Substitutions in a minibinder against a Coriobacterium glomerans helix-turn-helix domain protein

The target is a helix-turn-helix domain protein from Coriobacterium glomerans, or possibly one domain of it: MRALTSHGLGAQPNIVPTKFSLTFTETLRALMDAKGLRQVDLQSELISKAYLSKLLRGNIKEPTWRRACAMIDALGISLDEFRALQLQGGLPR

The starting design is an 88-residue minibinder: SLSLAERIQDSTFSILDRNEPGAKELISSALKDYLDGLEEEILQNSEDSAAKEFRSVLKENLPGVSDEVIDEVVEAFRRIIREYKRSR

The predicted pose of the binder on its target:
Amino acid sequence: MRALTSHGLGAQPNIVPTKFSLTFTETLRALMDAKGLRQVDLQSELISKAYLSKLLRGNIKEPTWRRACAMIDALGISLDEFRALQLQGGLPR
Amino acid sequence: SLSLAERIQDSTFSILDRNEPGAKELISSALKDYLDGLEEEILQNSEDSAAKEFRSVLKENLPGVSDEVIDEVVEAFRRIIREYKRSR
Repeated sequence: MRALTSHGLGAQPNIVPTKFSLTFTETLRALMDAKGLRQVDLQSELISKAYLSKLLRGNIKEPTWRRACAMIDALGISLDEFRALQLQGGLPR
Repeated sequence: SLSLAERIQDSTFSILDRNEPGAKELISSALKDYLDGLEEEILQNSEDSAAKEFRSVLKENLPGVSDEVIDEVVEAFRRIIREYKRSR
């Protein structure tokens, strides 16, 4: 009965973060630095060199969902982990 | 109907074909690459910033093309961007 639902804790609180502490790009840079990843390591069919350059220069501030997912997958972390870092203001100093 | 990227490519190639035969073959790969993500960029950035970037791409790939022709391509780009933003 409870094992058939992962949400046995009842309704979630109505609290939703209203503001990220970091932009997508700031979070991406922090994780690239922490993991020793280069721009070429994030490129894929959805993420061209030119697209990534625009993003890292700040000419694109918010990627589309599909492009964000592709870049986060290349970082090797979950969407939830990425979002948590973005909300919290990044990695510990 | 044509996408923003297709409109800019068609305009650019038309102007180049008219003024600089063979130039479109020199830039076609770089232009296609540049146009990726352009819609996202122009919705989040100024026309002036986008036009500067576009001009740099043209000058880097078409060093033998006159500034007059480059200016015509960039001006057409600006008109297309303004029309696109106005219609959204």

All structures and outcomes described here are computed predictions, and no binding has been measured.

The site comprises target Ala50, Tyr51, Lys54, Arg57 and Arg67 in helices, with Ser48 and the stretch from Gly58 to Thr64 in loops. The starting binder meets it with Tyr34 in helix 2, Glu40, Glu41 and Gln44 in helix 3, Glu53 in helix 4, and the loop residues Asp36 and Asn45. All substitutions are in the binder. Each mutant is made from and compared with the best design so far, called the parent.

Mutant 1. Aspartate 36 is changed to leucine and glutamine 44 to histidine. In the parent, Asp36 forms a hydrogen bond to target Ser48, a backbone hydrogen bond to Lys54 and a salt bridge with Arg67. Gln44 rests against target Ile60 and hydrogen-bonds to the backbone of Lys61 and Glu62. With both substitutions in place, predicted binding falls, and the parent is kept. The mutant has no reliable placement on the target. Loss of polar contacts is a likely cause, although the two changes cannot be separated.

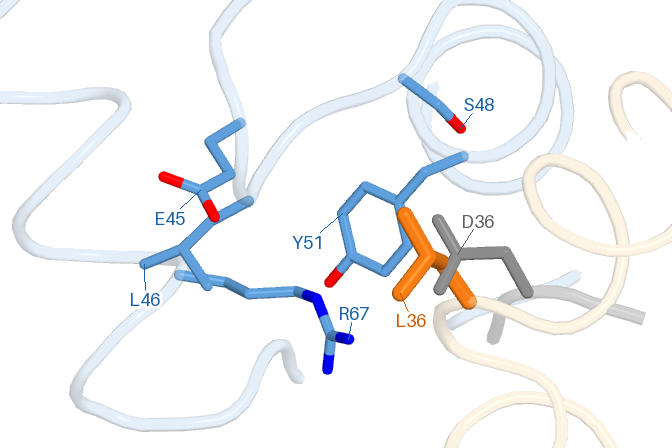
Aspartate 36 to leucine, with the old side chain in gray, the new one in orange, and target Glu45, Leu46, Ser48, Tyr51 and Arg67 in blue. The close-ups each come from a single predicted structure, whose polar contacts are dashed; some don't hold up in repeat predictions, and the text doesn't count them.

Mutant 2. Glutamate 53 is changed to aspartate and lysine 85 to leucine. Glu53 forms a salt bridge with target Arg57 and a hydrogen bond to Asn59, while Lys85, in helix 5, has no stable target contact. This mutant's engagement with the target likely intensifies, and it becomes the parent. The shorter Asp53 keeps the salt bridge but loses the hydrogen bond, Leu85 stays off the interface, and binder Tyr34 stops packing against target Lys54. These contacts do not explain the gain.

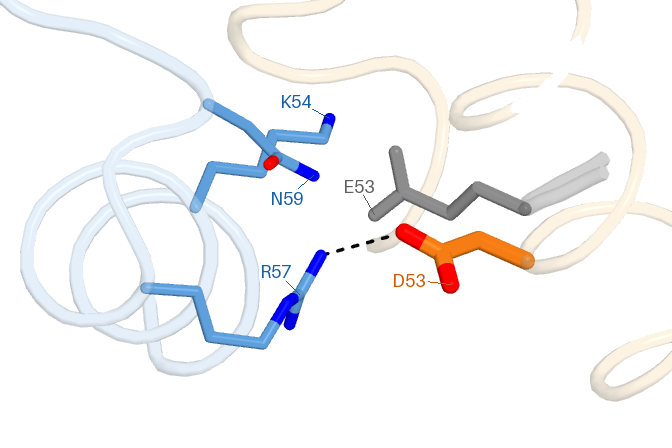
Glutamate 53 to aspartate, with target Lys54, Arg57 and Asn59.

Mutant 3. Alanine 76, in helix 5 and without lasting target contact, is changed to glycine. Against the parent, the mutant likely ties on predicted binding, and it is not carried forward. Gly76 is also off the interface, which may explain the tolerance. Binder Asp53 gains a hydrogen bond to target Asn59 without evident benefit.

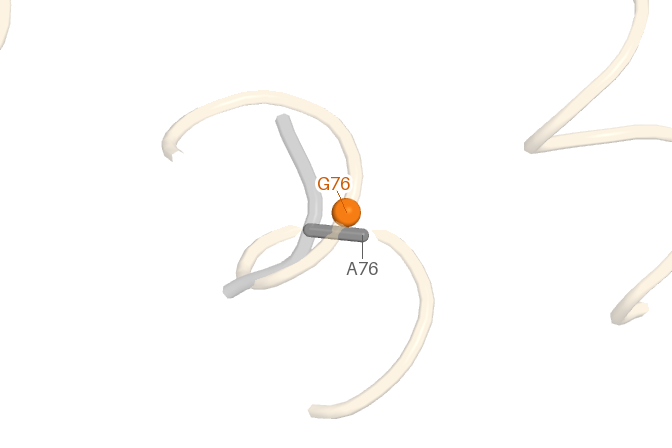
Alanine 76 to glycine, with no target residue near enough to draw.

Mutant 4. Glutamate 41 is changed to methionine and glutamate 68 to alanine. Glu41 lies against target Lys54, Asn59 and Ile60, with a salt bridge to Lys54 and a hydrogen bond to Asn59. Glu68, in helix 5, is outside the interface. The pair is about neutral with respect to predicted affinity, so the parent stands. Met41 preserves the packing without the polar bonds, and binder Asp33 gains contacts with target Ala50 and Lys54. Binder Asn45 trades its contacts with target Asn59 for a bond to that residue's backbone, and Asp53 loses its salt bridge. The gains and losses may cancel.

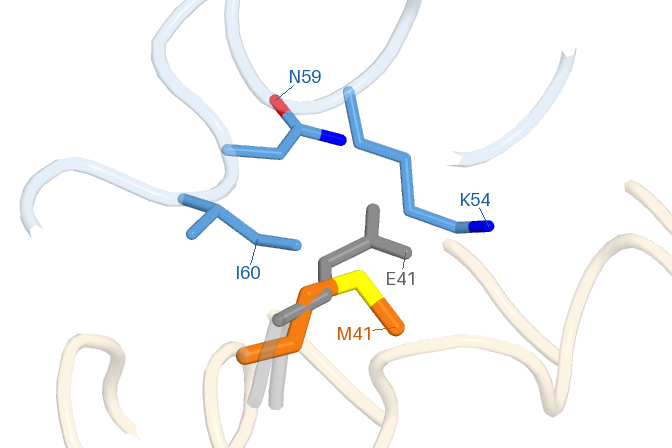
Glutamate 41 to methionine, with target Lys54, Asn59 and Ile60.

Mutant 5. Glutamate 40 is changed to valine. Glu40 sits among target Tyr51, Ile60, Thr64 and Arg67, hydrogen-bonding to the tyrosine and pairing with the arginine's charge. Predicted binding deteriorates sharply versus the parent, and the substitution is dropped. No dependable complex emerges. A short, branched, nonpolar side chain probably cannot replace either the reach or the charge of glutamate.

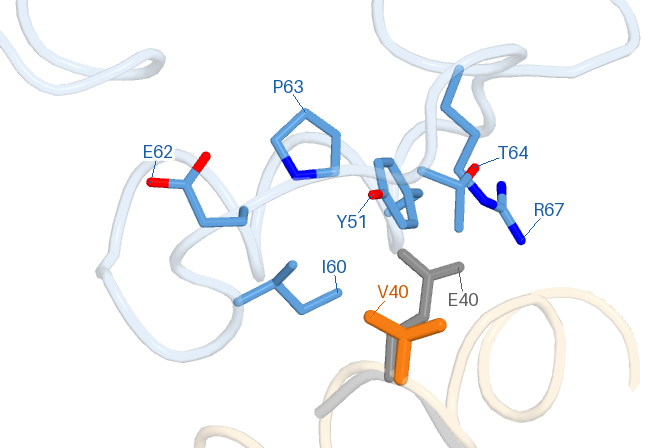
Glutamate 40 to valine, overlaid on the parent's pose, with target Tyr51, Ile60, Thr64 and Arg67.

Mutant 6. Glycine 37, a loop residue that only grazes target Tyr51, Lys54, Ile60 and Arg67, is changed to isoleucine. With isoleucine in place, modelled binding falls, and the parent is retained. The mutant's position on the target is uncertain. A bulky side chain may crowd this spot, or the loop may need a backbone shape that glycine adopts more easily.

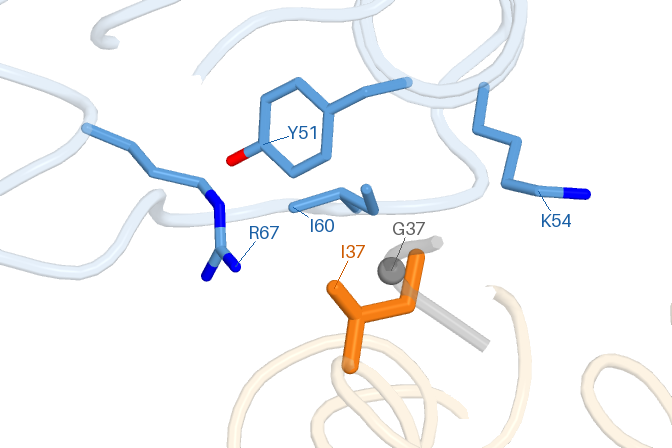
Glycine 37 to isoleucine, with target Tyr51, Lys54, Ile60 and Arg67.

Mutant 7. Aspartate 33 and glutamine 44 are both changed to histidine. Asp33, in helix 2, brushes target Ser48, Lys49 and Ala50, while Gln44 packs against target Ile60 and Lys61 and bonds to that loop's backbone. Engagement with the target is predicted to fade greatly, and neither change is kept. The new contacts cannot be assigned. A rigid imidazole ring may fail to reproduce glutamine's hydrogen bonds, though His33 could also contribute.

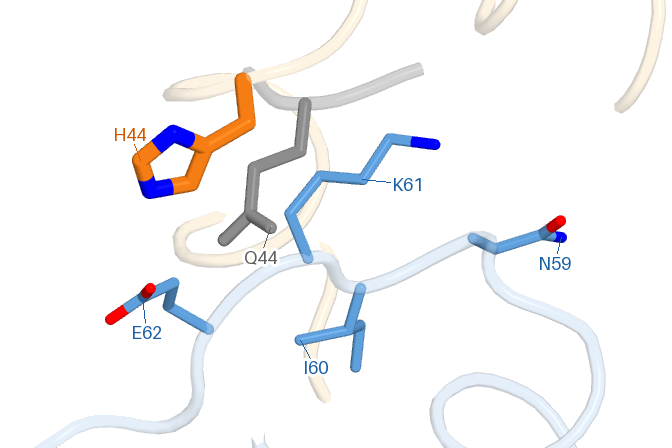
Glutamine 44 to histidine, with target Asn59, Ile60, Lys61 and Glu62.

Mutant 8. Leucine 38 is changed to glutamate and glutamine 44 to valine. Leu38, in helix 3, has only marginal contact with target Lys54, whereas Gln44 holds the target loop from Ile60 to Glu62. Against the parent, the pair likely loses heavily on computed binding and is set aside. The binder is not placed with confidence. Valine has no side-chain group for hydrogen bonding, which is a plausible cause, but the new charge at position 38 is not tested alone.

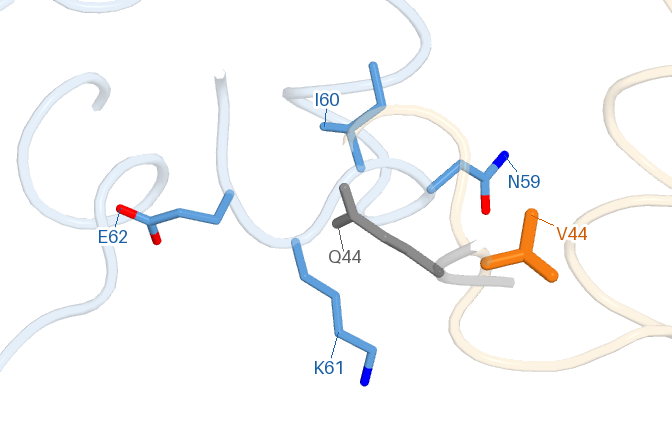
Glutamine 44 to valine, with target Asn59, Ile60, Lys61 and Glu62.

Mutant 9. Aspartate 36, which links the binder to target Ser48, Lys54 and Arg67, is changed to tyrosine. The substitution greatly reduces predicted affinity and is discarded. No trustworthy bound arrangement is found. Because this change is made alone, it suggests that the position needs a small acidic side chain that can bridge the serine hydroxyl and the arginine.

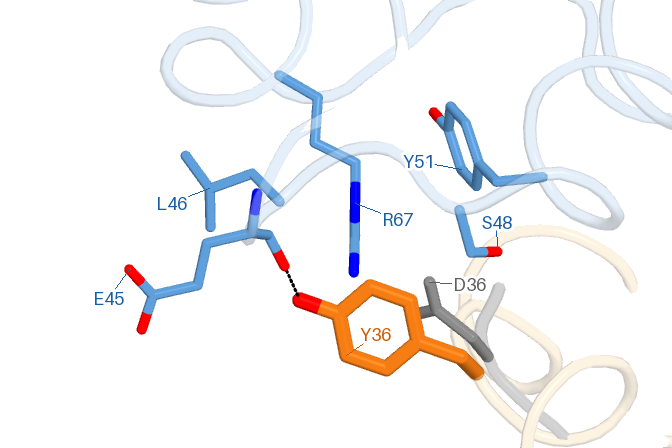
Aspartate 36 to tyrosine, with target Glu45, Leu46, Ser48, Tyr51 and Arg67.

Mutant 10. Glutamine 44, whose amide bonds to the backbone of target Lys61 and Glu62, is changed to aspartate. Modelled binding deteriorates steeply versus the parent, which is kept. The mutant's contacts are unresolved. Aspartate is one carbon shorter and its carboxylate cannot donate a hydrogen bond, so polarity alone appears insufficient here.

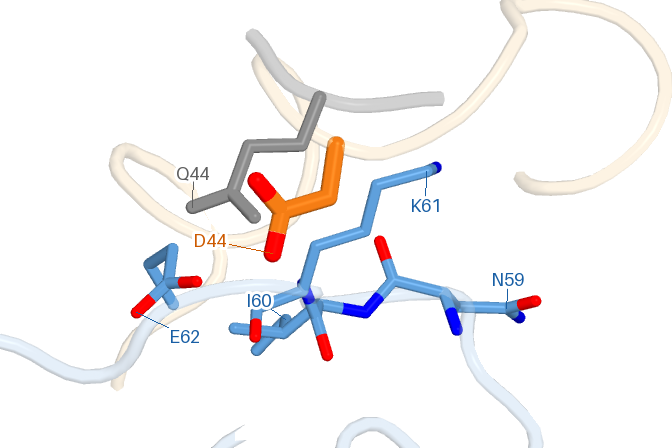
Glutamine 44 to aspartate, overlaid on the parent's pose, with target Asn59, Ile60, Lys61 and Glu62.

Mutant 11. Glycine 37 is changed to glutamate and glutamine 44 to aspartate. Gly37 lightly contacts target Tyr51, Lys54, Ile60 and Arg67, and Gln44 bonds to the target loop. With both in place, expected binding falls far below that of the parent, which stands. No convincing complex forms in the prediction. Asp44 alone is enough for a large loss, and an acid near the target's lysine and arginine evidently does not rescue it.

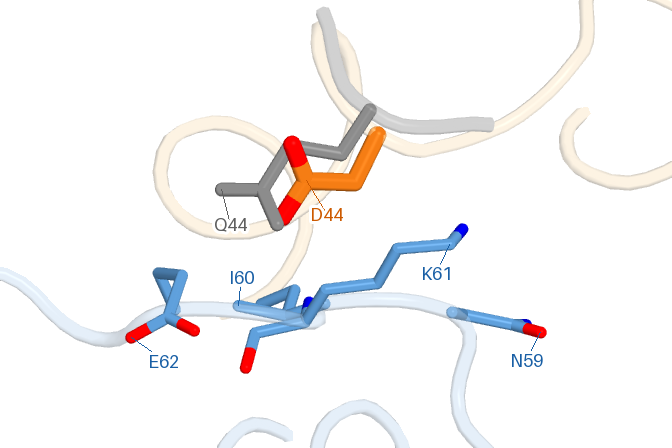
Glutamine 44 to aspartate in this mutant, overlaid on the parent's pose, with target Asn59 to Glu62.

Mutant 12. Tyrosine 34 is changed to phenylalanine, aspartate 36 to serine and aspartate 53 to lysine. Tyr34 bonds through its backbone to target Lys54, while Asp36 and Asp53 pair with target Arg67 and Arg57, respectively. The mutant's modelled engagement likely fades severely, and it is not retained. Its placement is unreliable. Removing both acids and putting a positive charge near Arg57 probably spoils the charge match, although no single substitution can be blamed.

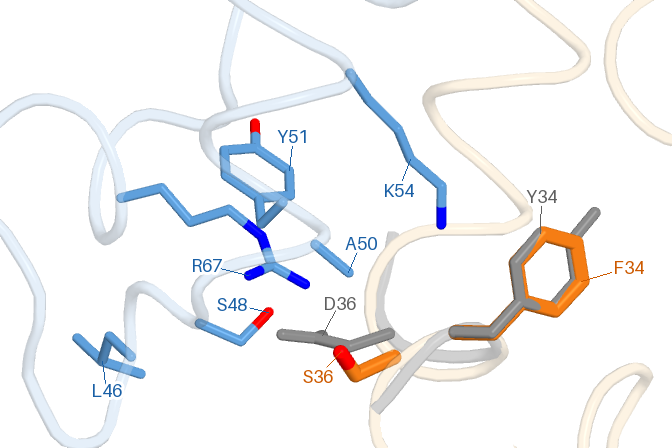
Aspartate 36 to serine and tyrosine 34 to phenylalanine, overlaid on the parent's pose, with target Ser48, Ala50, Tyr51, Lys54 and Arg67.

Mutant 13. Aspartate 36 is changed to histidine and glutamate 41 to tyrosine. These acids form salt bridges with target Arg67 and Lys54, respectively. Against the parent, the pair is predicted to lose on binding by a wide margin and is dropped. No clear interface remains to inspect. Since position 41 gives up its charge without net cost in mutant 4, loss of Asp36 is the likelier cause, though the tyrosine ring may also fit poorly.

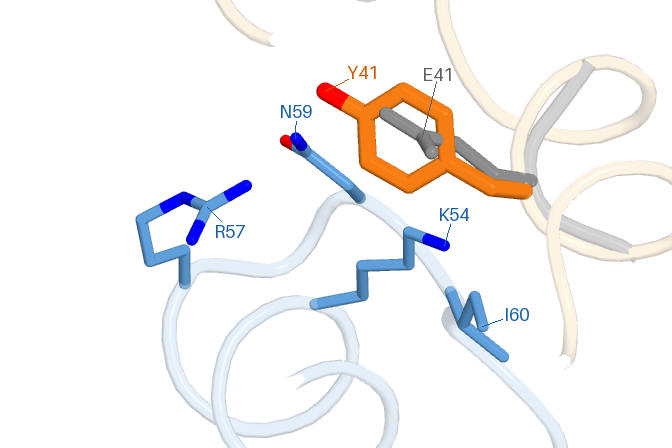
Glutamate 41 to tyrosine, overlaid on the parent's pose, with target Lys54, Arg57, Asn59 and Ile60.

Mutant 14. Glycine 37 is changed to methionine and glutamine 44 to lysine. Gly37 skims the surface around target Tyr51, and Gln44 lies against target Ile60 and Lys61. The substitutions strongly reduce computed affinity, and the parent is unchanged. The bound geometry is uncertain. Methionine may crowd the site, while lysine cannot accept hydrogen bonds as an amide does and brings a like charge near target Lys61.

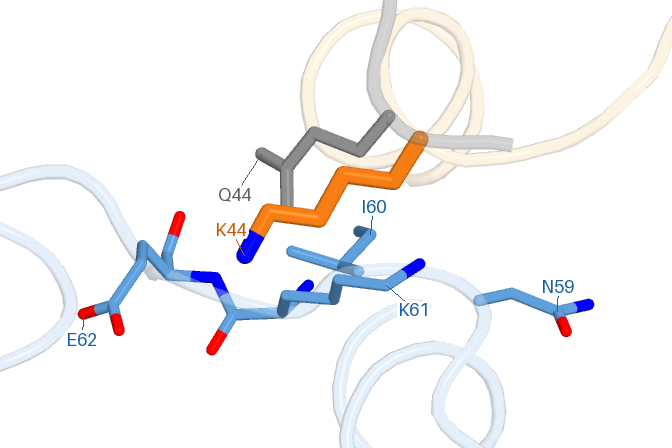
Glutamine 44 to lysine, overlaid on the parent's pose, with target Asn59, Ile60, Lys61 and Glu62.

Mutant 15. Leucine 35 is changed to phenylalanine and glutamate 40 to leucine. Leu35, in helix 2, just reaches target Lys54, and Glu40 bonds to target Tyr51 and Arg67. Predicted binding deteriorates greatly versus the parent, and both changes are discarded. The binder has no well-defined position on the target. As with valine, a nonpolar residue at position 40 probably cannot replace the carboxylate, although Phe35 may add to the loss.

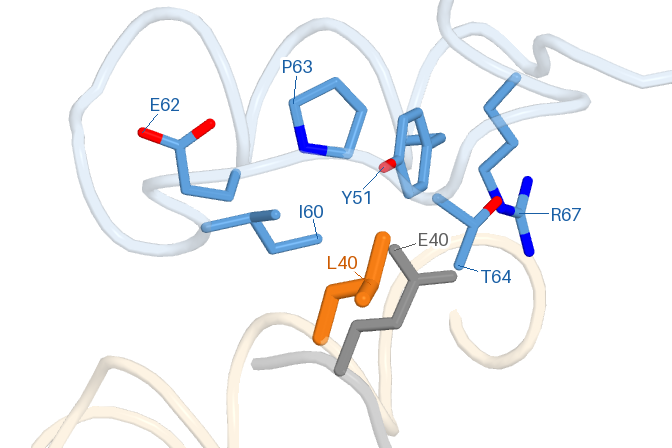
Glutamate 40 to leucine, overlaid on the parent's pose, with target Tyr51, Ile60, Thr64 and Arg67.

Mutant 16. Glutamate 41 is changed to methionine and valine 57 to phenylalanine. Glu41 contacts target Lys54, Asn59 and Ile60, while binder Val57, in helix 4, has no persistent target contact. With both in place, predicted binding rises, and this mutant becomes the parent. Met41 lies against Lys54 and Asn59, and Phe57 stays off the interface. Binder Tyr34 regains its packing against target Lys54, Glu40 bonds to the backbone of target Thr64, and Asn45 shifts its hydrogen bond to the backbone of target Asn59. Because mutant 4 also carries Met41 and only ties, Phe57 may help, perhaps through packing within the binder, but it is not tested alone.

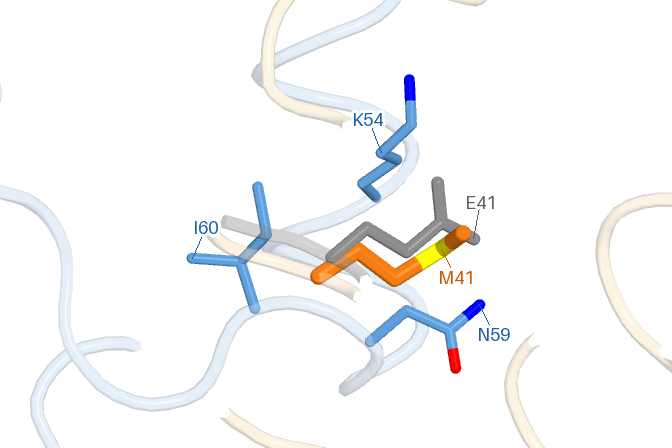
Glutamate 41 to methionine in this mutant, with target Lys54, Asn59 and Ile60.

Mutant 17. Serine 49, in helix 4 and in glancing contact with target Asn59, is changed to valine. Engagement with the target is predicted to intensify, and Val49 joins the parent. The valine likewise only grazes Asn59, and binder Asp53 ceases to pack against that residue. The contacts offer no clear reason for the improvement.

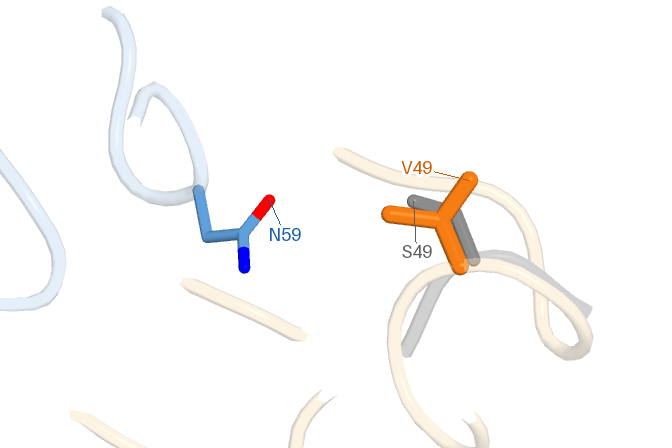
Serine 49 to valine, with target Asn59.

Mutant 18. Phenylalanine 13 is changed to leucine, isoleucine 42 to valine and glutamate 68 to alanine. They lie in helices 1, 3 and 5, respectively, and none touches the target consistently. The substitutions enhance predicted affinity and are all carried forward. The new residues also lack stable target contacts, so any effect is presumably indirect, and it cannot be assigned to one of them.

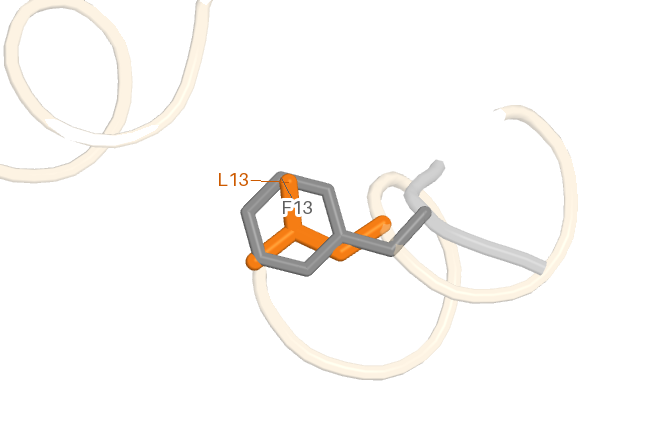
Phenylalanine 13 to leucine, with no target residue near enough to draw.

The best design overall is mutant 18, which has a confidently modelled interface and is predicted to bind far better than the starting design. It differs from the start by Leu13, Met41, Val42, Val49, Asp53, Phe57, Ala68 and Leu85.

Its sequence is: SLSLAERIQDSTLSILDRNEPGAKELISSALKDYLDGLEEMVLQNSEDVAAKDFRSFLKENLPGVSDAVIDEVVEAFRRIIREYLRSR

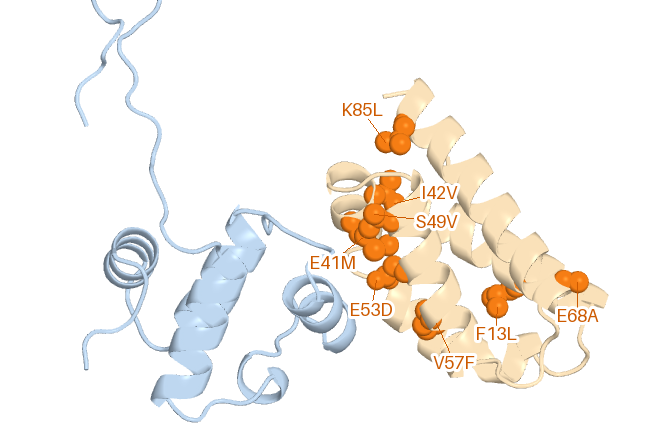
The final complex, with the target in pale blue, the binder in pale orange and the side chains that differ from the start as orange spheres.

The predictions favor an interface built on binder Asp36, Glu40 and Gln44. Position 36 suits a short acid between target Ser48 and Arg67, and position 40 a longer acid that reaches target Tyr51, Thr64 and Arg67. Position 44 suits a neutral amide long enough to lie over target Ile60 and bond to the backbone of Lys61 and Glu62. Glycine is preferred at position 37.

Around this core, the favored design keeps an acid at position 53 facing target Arg57, Tyr34 against target Lys54, and Asn45 bonded to target Asn59 and Lys61. Position 41 accepts glutamate or methionine, both flexible enough to lie along target Lys54 and Asn59. The predictions argue against removing the acids at 36 and 40, adding bulk at 37, or replacing the glutamine at 44. Every predicted gain leaves those residues intact and includes a change to a nonpolar side chain at the edge of the interface or away from it.